The target is a bacterial protein containing an IrrE N-terminal-like domain, and the sequence used here may be only one domain of it. The binding site is largely helical, with some adjoining loop, and the binder is an antibody Fv.

Target sequence: MDQKYLLQAFEDLVQKLSIDLRYEKGDFSGGLCQMPNKTVLIINSKLPLEQKIRLIARELSHLKLNHIYIRPALRELIAEANRGN

Starting design: VH: QVQLVESGGGVVQPGRSLRLSCAASGFTVKDYSMHWVRQAPGKGLEWVAVITRYLSSTYYTDSVKGRFTISRDNSKNTLYLQMNTLRAEDTAVYYCARDLLTVGEEAYSYMDVWGKGTTVTVSS VL: DIQMTQSPSSLSASVGDRVTITCRASQSIGTNLNWYQQKPGKAPKLLIYAASSLASGVPSRFSGSGSGTDFTLTISSLQPEDFATYYCQQSLRYPLTFGGGTKVEIK

Predicted structure:
Amino acid sequence: MDQKYLLQAFEDLVQKLSIDLRYEKGDFSGGLCQMPNKTVLIINSKLPLEQKIRLIARELSHLKLNHIYIRPALRELIAEANRGN
Amino acid sequence: QVQLVESGGGVVQPGRSLRLSCAASGFTVKDYSMHWVRQAPGKGLEWVAVITRYLSSTYYTDSVKGRFTISRDNSKNTLYLQMNTLRAEDTAVYYCARDLLTVGEEAYSYMDVWGKGTTVTVSS
Amino acid sequence: DIQMTQSPSSLSASVGDRVTITCRASQSIGTNLNWYQQKPGKAPKLLIYAASSLASGVPSRFSGSGSGTDFTLTISSLQPEDFATYYCQQSLRYPLTFGGGTKVEIK
Repeated sequence: MDQKYLLQAFEDLVQKLSIDLRYEKGDFSGGLCQMPNKTVLIINSKLPLEQKIRLIARELSHLKLNHIYIRPALRELIAEANRGN
Repeated sequence: QVQLVESGGGVVQPGRSLRLSCAASGFTVKDYSMHWVRQAPGKGLEWVAVITRYLSSTYYTDSVKGRFTISRDNSKNTLYLQMNTLRAEDTAVYYCARDLLTVGEEAYSYMDVWGKGTTVTVSS
Repeated sequence: DIQMTQSPSSLSASVGDRVTITCRASQSIGTNLNWYQQKPGKAPKLLIYAASSLASGVPSRFSGSGSGTDFTLTISSLQPEDFATYYCQQSLRYPLTFGGGTKVEIK
């Protein structure tokens, strides 16, 4: 599976969930942040492609997502991240 | 036909190394998460290691961390378990297994295809 | 780690009996629970996945139930070929863990 394809698919999913996706630079990896009126996913833009995918999968693994359609590959990655937590 | 065949088991002294192989046919190893599971004589099943489908992440049971390495060679359609610094408690039949995923509202994981096993005996 | 406790560790039953095997997880695993059958000298064989889904080619006398921490494998009418050891296994988190097994003997 092409990792660029997986990252794009995760970015589309994040938007479908109404999560504000932001790429920032800094001495951090990233994560979900709860703001007063929105949820934001912040990702260090300098992370390798694979690490961006792992971060998104891990953060989404903490959400209840059973009520929406998610591409099978993304469901697999989210479940795998949960098992590794 | 989907099949897994393990090889490389044997009798070795403590501290030595062995490499187990698991040859797959009827499917592509790279397209599935793959596991090693062992069973000591007269005992139950113990999960040992996994290599995951998409990102090839590896995880191990605590008693083998730092000593065992799971890997695969996609050109040979073969899964491996490199076992270093073997101990008496590693004595077991070693099975490889394919992880089949069923996706609905959640992703469910289970080992649907198992090899016949290969025996590792560690004794002095 | 998630510990899986099976009971009983062994049982004897007659052909035609209804057999029930239980499995308890040390924390909630939802329906991430599989059942395997293993006959002497053979590899394990998948029976049930996702707590209650019957694997392909498995006879309908096998059924699974439960969610959370308590799970049951039922054999509705025991057959001579069901002499085996049965294992539950959680698939929620690594390390994956099996129950201690239940040996079913037919008398």

Structures and binding effects here are computed predictions, not experimental findings. Binder residues are marked HC (heavy chain) or LC (light chain), and unmarked residues belong to the target. Numbering runs sequentially along each chain rather than following an antibody scheme.

At the outset, CDR-H2 lies against Arg54, Glu76, Leu77 and Glu80, CDR-H3 reaches Pro72 and Arg75, and CDR-L3 meets Asn82 and Arg83.

## Trial 1: HC T52S + Y108D

HC Thr52 packs against Glu80, while HC Tyr108 only grazes Arg83. Think of this pair as a large downgrade to predicted binding, so the starting sequence remains the working design.

HC Ser52 still packs against Glu80, but HC Asp108 finds no steady partner, and LC Arg93 loses a hydrogen bond to Asn82. Removing a methyl group or burying less surface with the aspartate could each contribute.

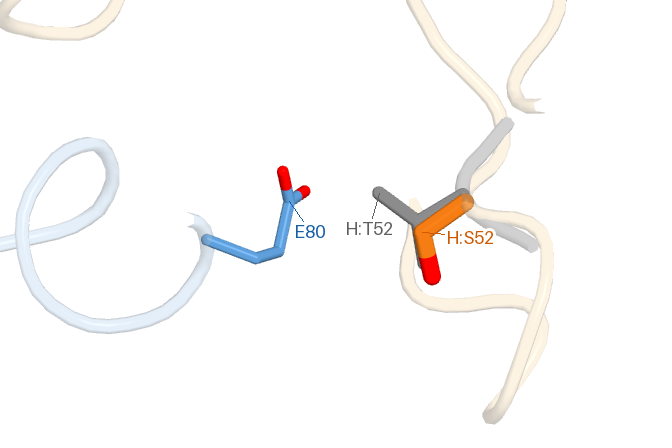
HC T52S beside Glu80, with the old side chain in gray, the new one in orange and the target in blue. Throughout, dashed lines are the polar contacts of just the one model drawn; a bond that most other predictions lack is treated as absent in the text.

## Trial 2: LC S91E + L92K

LC Ser91 makes a backbone hydrogen bond to Arg83, and LC Leu92 brushes Asn82 and Arg83. Were the binder to take on these changes, the predicted result would be improved binding. Both enter the working design.

LC Glu91 keeps the backbone bond and adds a salt bridge to Arg83, while LC Lys92 stays peripheral. HC Thr52 also gains a hydrogen bond to Glu80. The new charge pair is a plausible explanation, though it is not tested alone.

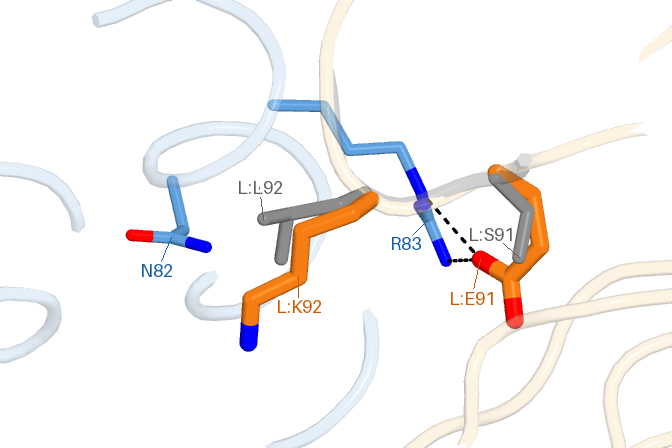
LC S91E + L92K beside Asn82 and Arg83.

## Trial 3: HC R53Y + LC R93K

HC Arg53 forms a salt bridge with Glu76, and LC Arg93 hydrogen-bonds to the Asn82 backbone. Consider replacing both. Relative to the working design, predicted affinity is greatly lowered, and the changes are dropped.

The variant cannot be placed on the target with confidence. Lysine preserves a positive charge whereas tyrosine does not, which makes the loss of the Glu76 salt bridge the likelier cause.

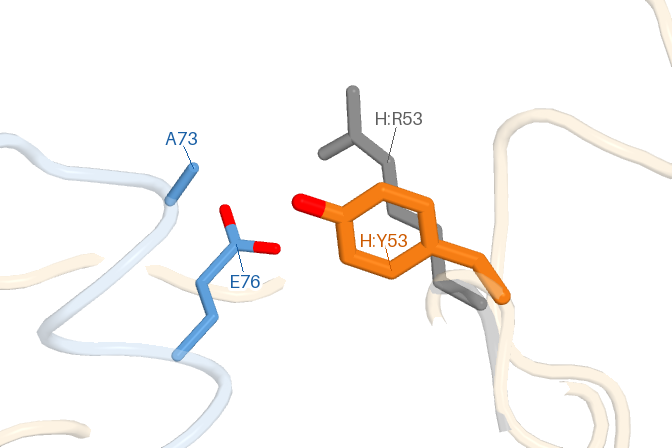
HC R53Y near Ala73 and Glu76, with the variant laid onto the earlier pose.

## Trial 4: HC L55F + LC Y94F

HC Leu55 packs against Ile53, Arg54 and Leu77. LC Tyr94 packs against Arg83, and their backbones share a hydrogen bond. Think of these changes as roughly neutral for predicted binding. The working design stays as it is.

HC Phe55 keeps the leucine's partners and also reaches Glu80, while LC Phe94 preserves the Arg83 contacts. Both replacements appear tolerated, but the extra contact brings no evident benefit.

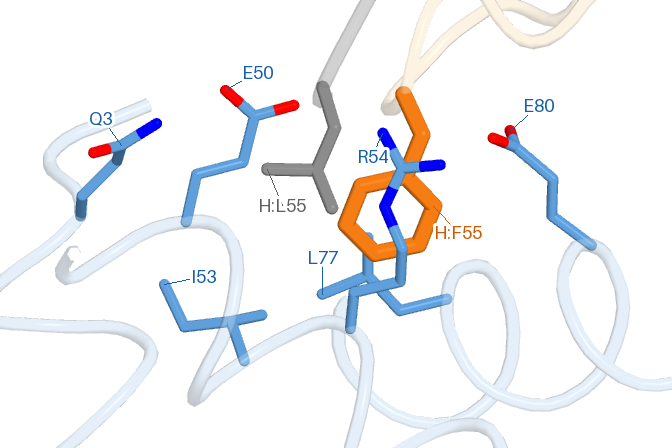
HC L55F among Ile53, Arg54, Leu77 and Glu80.

## Trial 5: HC T52D + S109K

HC Thr52 packs against and hydrogen-bonds to Glu80, and HC Ser109 lies at the edge of Arg83. With these changes, the binder would be expected to bind less well, so neither is kept.

The pose shifts, with HC Asp52 bonding to Ser29 and HC Lys109 to the Asp27 backbone. In the original pose each would face a like charge, so repulsion may explain the move.

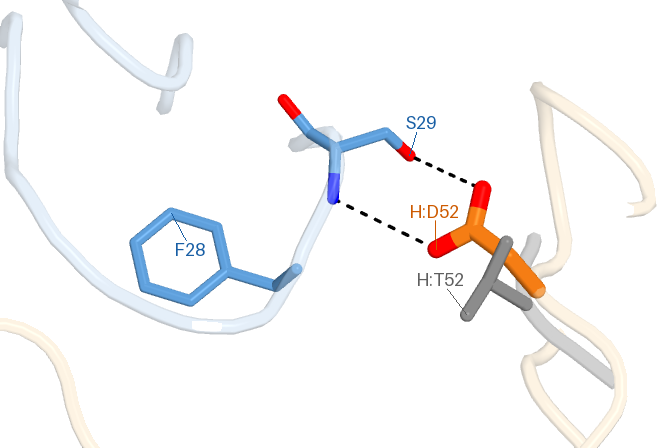
HC T52D near Phe28 and Ser29, with the old binder laid onto the new pose.

## Trial 6: HC Y59T + LC K92E

HC Tyr59 lightly touches Glu80 and Gly84, as LC Lys92 does Asn82 and Arg83. Consider this pair against the working design. Computed affinity falls sharply, and the variant is set aside.

The pose again differs. HC Thr59 has no steady contact, and LC Glu92 merely skims Lys25 and Lys46. The slight original contacts do not explain so large an effect.

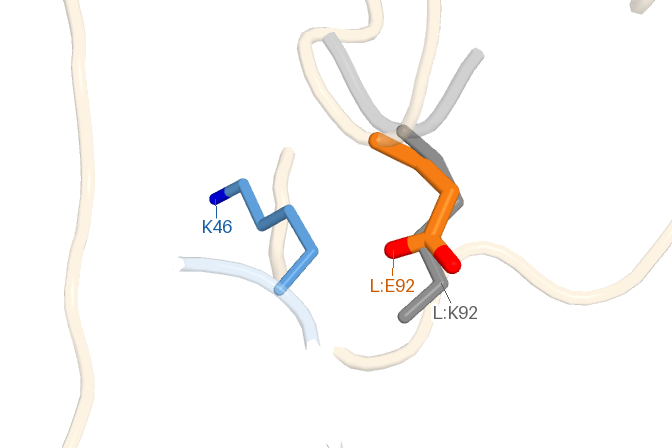
LC K92E near Lys46, with the old binder laid onto the new pose.

## Trial 7: HC S33G + T52I + LC Y94F

HC Ser33 has no steady target contact, HC Thr52 bonds to Glu80, and LC Tyr94 rests on Arg83. Think of the trio as a major setback for modelled binding. None is carried forward.

HC Ile52 packs against Glu80 but has no hydroxyl to bond with it, and CDR-H3 loses contacts with Pro72 and Arg75. LC Phe94 holds its contacts and appeared tolerated in trial 4, so suspicion falls on the HC changes.

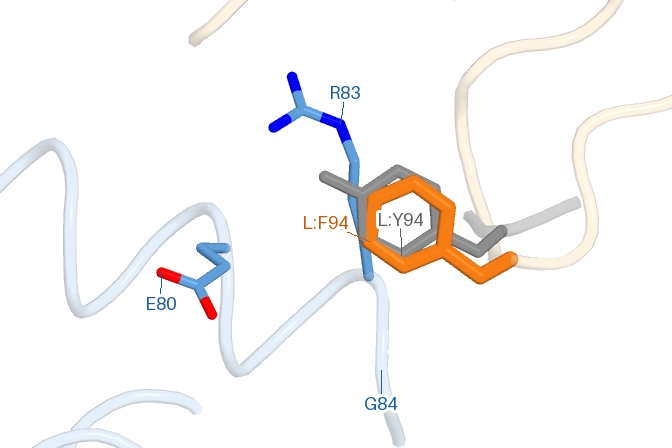
LC Y94F beside Glu80, Arg83 and Gly84.

## Trial 8: HC T52H + A107W

HC Thr52 again starts bonded to Glu80, while HC Ala107 barely reaches Arg75, Ala79 and Arg83. Were the binder to adopt these larger residues, the prediction would be a severe loss of binding. The working design is unchanged.

HC His52 retains the hydrogen bond and HC Trp107 packs against Ala79, but HC Val103 and HC Glu105 lose their hold on Arg75. The added bulk may push CDR-H3 out of place.

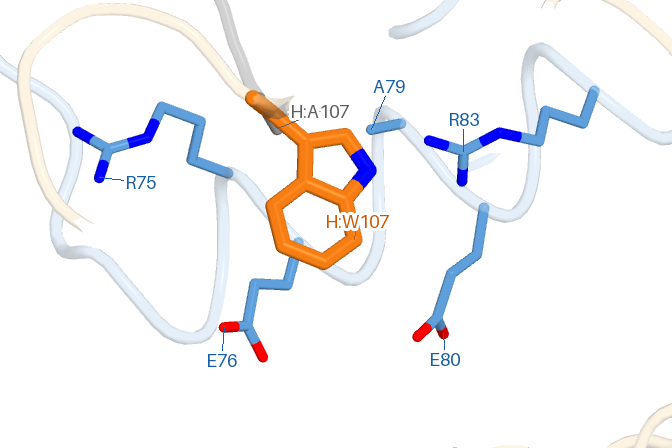
HC A107W among Arg75, Glu76, Ala79, Glu80 and Arg83.

## Trial 9: HC V103N + E105N + LC R93K

HC Val103 packs against Pro72 and Arg75, HC Glu105 makes a backbone bond to Arg75, and LC Arg93 bonds to the Asn82 backbone. Consider all three changes together. Predicted affinity is raised, and the variant becomes the working design.

HC Asn103 has no steady contact, but HC Asn105 keeps the Arg75 bond and adds one to the Asn66 backbone, a partner well suited to an amide. LC Lys93 keeps its bond and packs against Arg83, and HC Tyr59 now hydrogen-bonds to Glu80. Credit cannot be divided, although the tolerated lysine further implicates HC R53Y in trial 3.

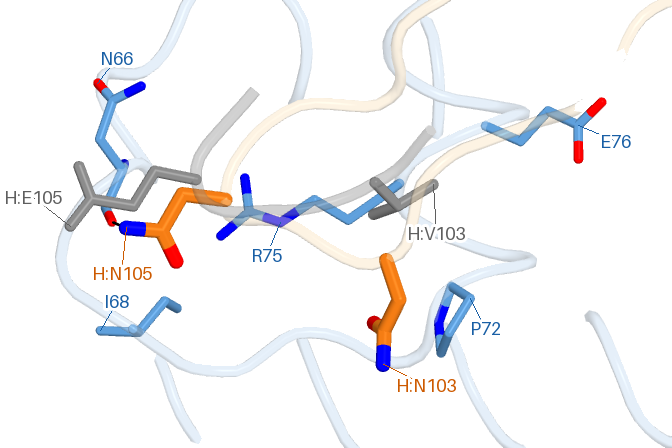
HC V103N + E105N near Asn66, Ile68, Pro72, Arg75 and Glu76.

## Trial 10: HC Y54L + L100N

HC Tyr54 packs against Met1, Ala73, Glu76 and Leu77, whereas HC Leu100 has no steady target contact. Think of the pair as an upgrade to predicted binding. Both join the working design.

HC Leu54 gives up Met1 but keeps the other partners, and HC Asn100 remains out of contact. HC Arg53 now packs against Glu76, HC Thr102 against Pro72, and HC Asn105 against Tyr69, though its Asn66 bond is lost. The smaller leucine may let the loops settle closer, or HC Asn100 may reshape CDR-H3.

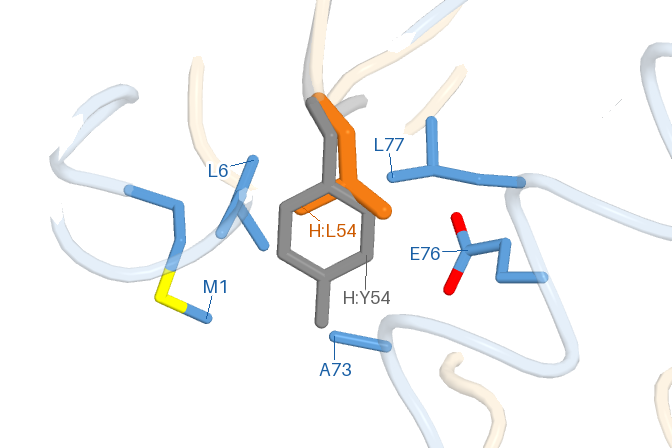
HC Y54L among Met1, Leu6, Ala73, Glu76 and Leu77.

## Trial 11: HC G104V + LC Y94V

HC Gly104 grazes Pro72, and LC Tyr94 packs against and backbone-bonds to Arg83. Were both to become valine, much weaker binding would be expected. They are not retained.

The valines preserve those contacts, yet HC Ser57 and HC Tyr59 lose their hydrogen bonds to Glu80. The LC ring may support that neighborhood, or CDR-H3 may need the flexibility of glycine.

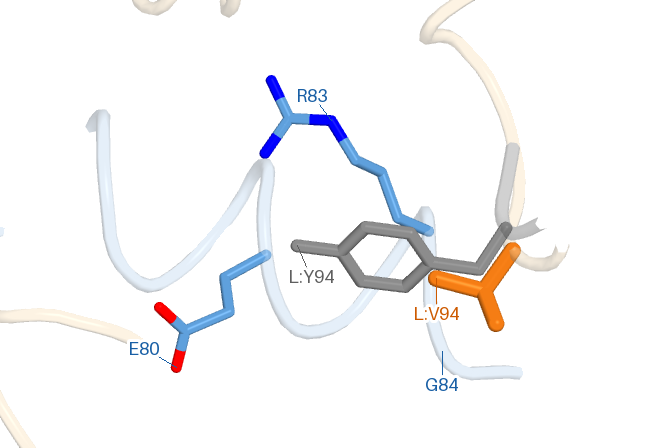
LC Y94V beside Glu80, Arg83 and Gly84.

## Trial 12: HC S57T + LC K92N

HC Ser57 hydrogen-bonds to Arg54 and Glu80, while LC Lys92 sits loosely by Asn82 and Arg83. Consider these two changes. Modelled affinity is lower than that of the working design, which stands.

HC Thr57 bonds to and packs against Arg54, but both it and HC Tyr59 let go of Glu80. LC Asn92 remains peripheral. The extra methyl group may disturb the hydroxyls around Glu80.

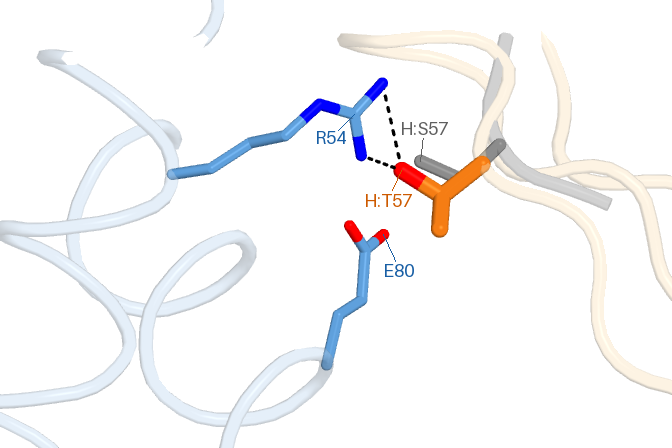
HC S57T near Arg54 and Glu80.

## Trial 13: HC S33Y + Y59G

HC Ser33 just reaches Glu76, and HC Tyr59 packs against and bonds to Glu80. Think of this exchange as a steep downgrade to computed binding. It is discarded.

HC Tyr33 bonds to Glu76 and packs against both glutamates, and LC Tyr94 picks up Glu80. However, HC Gly59 only brushes Asn85, and HC Ser57 loses its Glu80 bond. The new contacts apparently cannot replace the old arrangement.

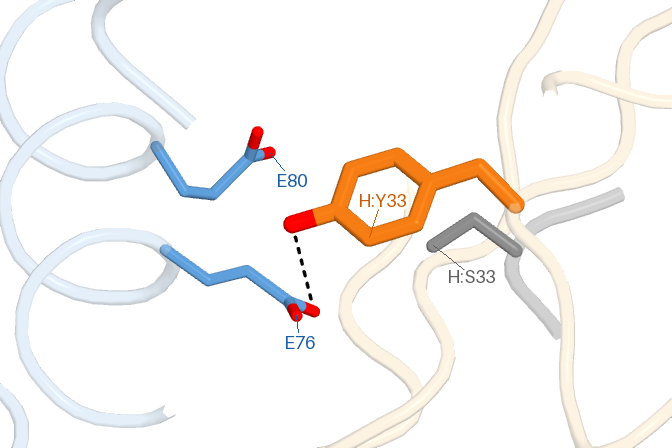
HC S33Y beside Glu76 and Glu80.

## Trial 14: HC Y59M + A107I

HC Tyr59 holds Glu80, while HC Ala107 packs against Arg75 and makes a backbone bond to Arg83. Were the binder to take on this pair, predicted binding would weaken. The working design is kept.

HC Met59 has no steady contact, and HC Ser57 releases Glu80. HC Ile107 packs against Arg75, Glu76 and Ala79 but loses the Arg83 bond. Added hydrophobic contact seems a poor trade for these hydrogen bonds.

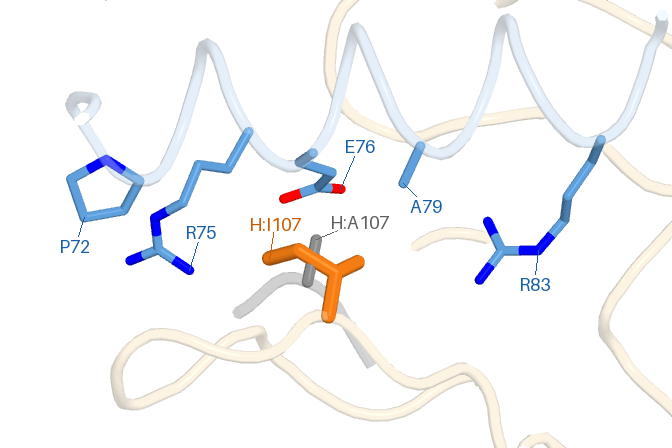
HC A107I among Pro72, Arg75, Glu76, Ala79 and Arg83.

## Trial 15: HC L55V + Y108F

HC Leu55 packs against Gln3, Glu50, Arg54 and Leu77, and HC Tyr108 skims Arg83. Consider trimming both side chains. Predicted affinity is lowered, and the changes are left out.

HC Val55 trades Gln3 for Ile53 and makes a backbone bond to Arg54, while HC Phe108 still skims Arg83. HC Ser57 and HC Tyr59 again lose Glu80, perhaps because the shorter valine shifts CDR-H2.

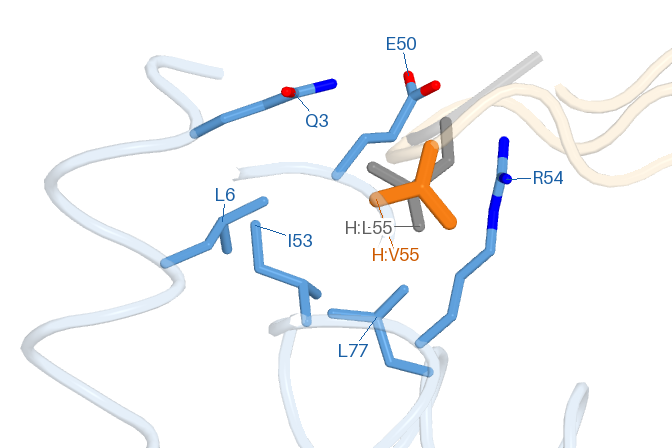
HC L55V among Gln3, Leu6, Glu50, Ile53, Arg54 and Leu77.

## The resulting design

The best design comes from trial 10 and carries HC Y54L + L100N + V103N + E105N and LC S91E + L92K + R93K. Its interface is modelled with confidence, and it is predicted to bind far better than the starting design.

Final design: VH: QVQLVESGGGVVQPGRSLRLSCAASGFTVKDYSMHWVRQAPGKGLEWVAVITRLLSSTYYTDSVKGRFTISRDNSKNTLYLQMNTLRAEDTAVYYCARDNLTNGNEAYSYMDVWGKGTTVTVSS VL: DIQMTQSPSSLSASVGDRVTITCRASQSIGTNLNWYQQKPGKAPKLLIYAASSLASGVPSRFSGSGSGTDFTLTISSLQPEDFATYYCQQEKKYPLTFGGGTKVEIK

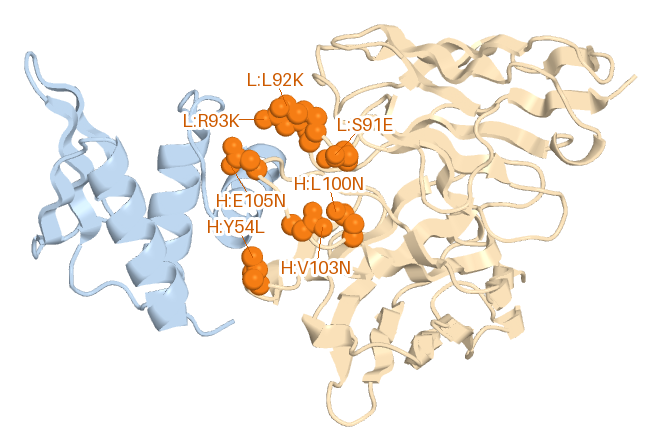
The whole final complex, with the target in pale blue, the binder in pale orange and the changed side chains as orange spheres.

## What this target wants

The predictions favor complementary charges along the target's last helix, with HC Arg53 opposite Glu76 and LC Glu91 opposite Arg83. They also favor hydroxyl-bearing residues around Glu80, namely HC Thr52, HC Ser57 and HC Tyr59. Every variant that loses the HC Ser57 and HC Tyr59 bonds to Glu80 fares worse.

Leucines at HC 54 and 55 suit the patch around Leu77. In CDR-H3, HC Asn105 bonds to Arg75 and the backbones of Ile68 and Ile70, while the small HC Ala107 fits against Arg75. LC Lys93 and an aromatic ring at LC 94 complete the packing on Arg83.

The predictions discourage like charges facing Glu80 or Arg83, extra bulk at HC 104 or 107, and replacing HC Thr52, HC Arg53 or HC Tyr59. Because every trial combines changes, these preferences remain inferences. A new contact is best judged by whether the existing hydrogen bonds and salt bridges survive it.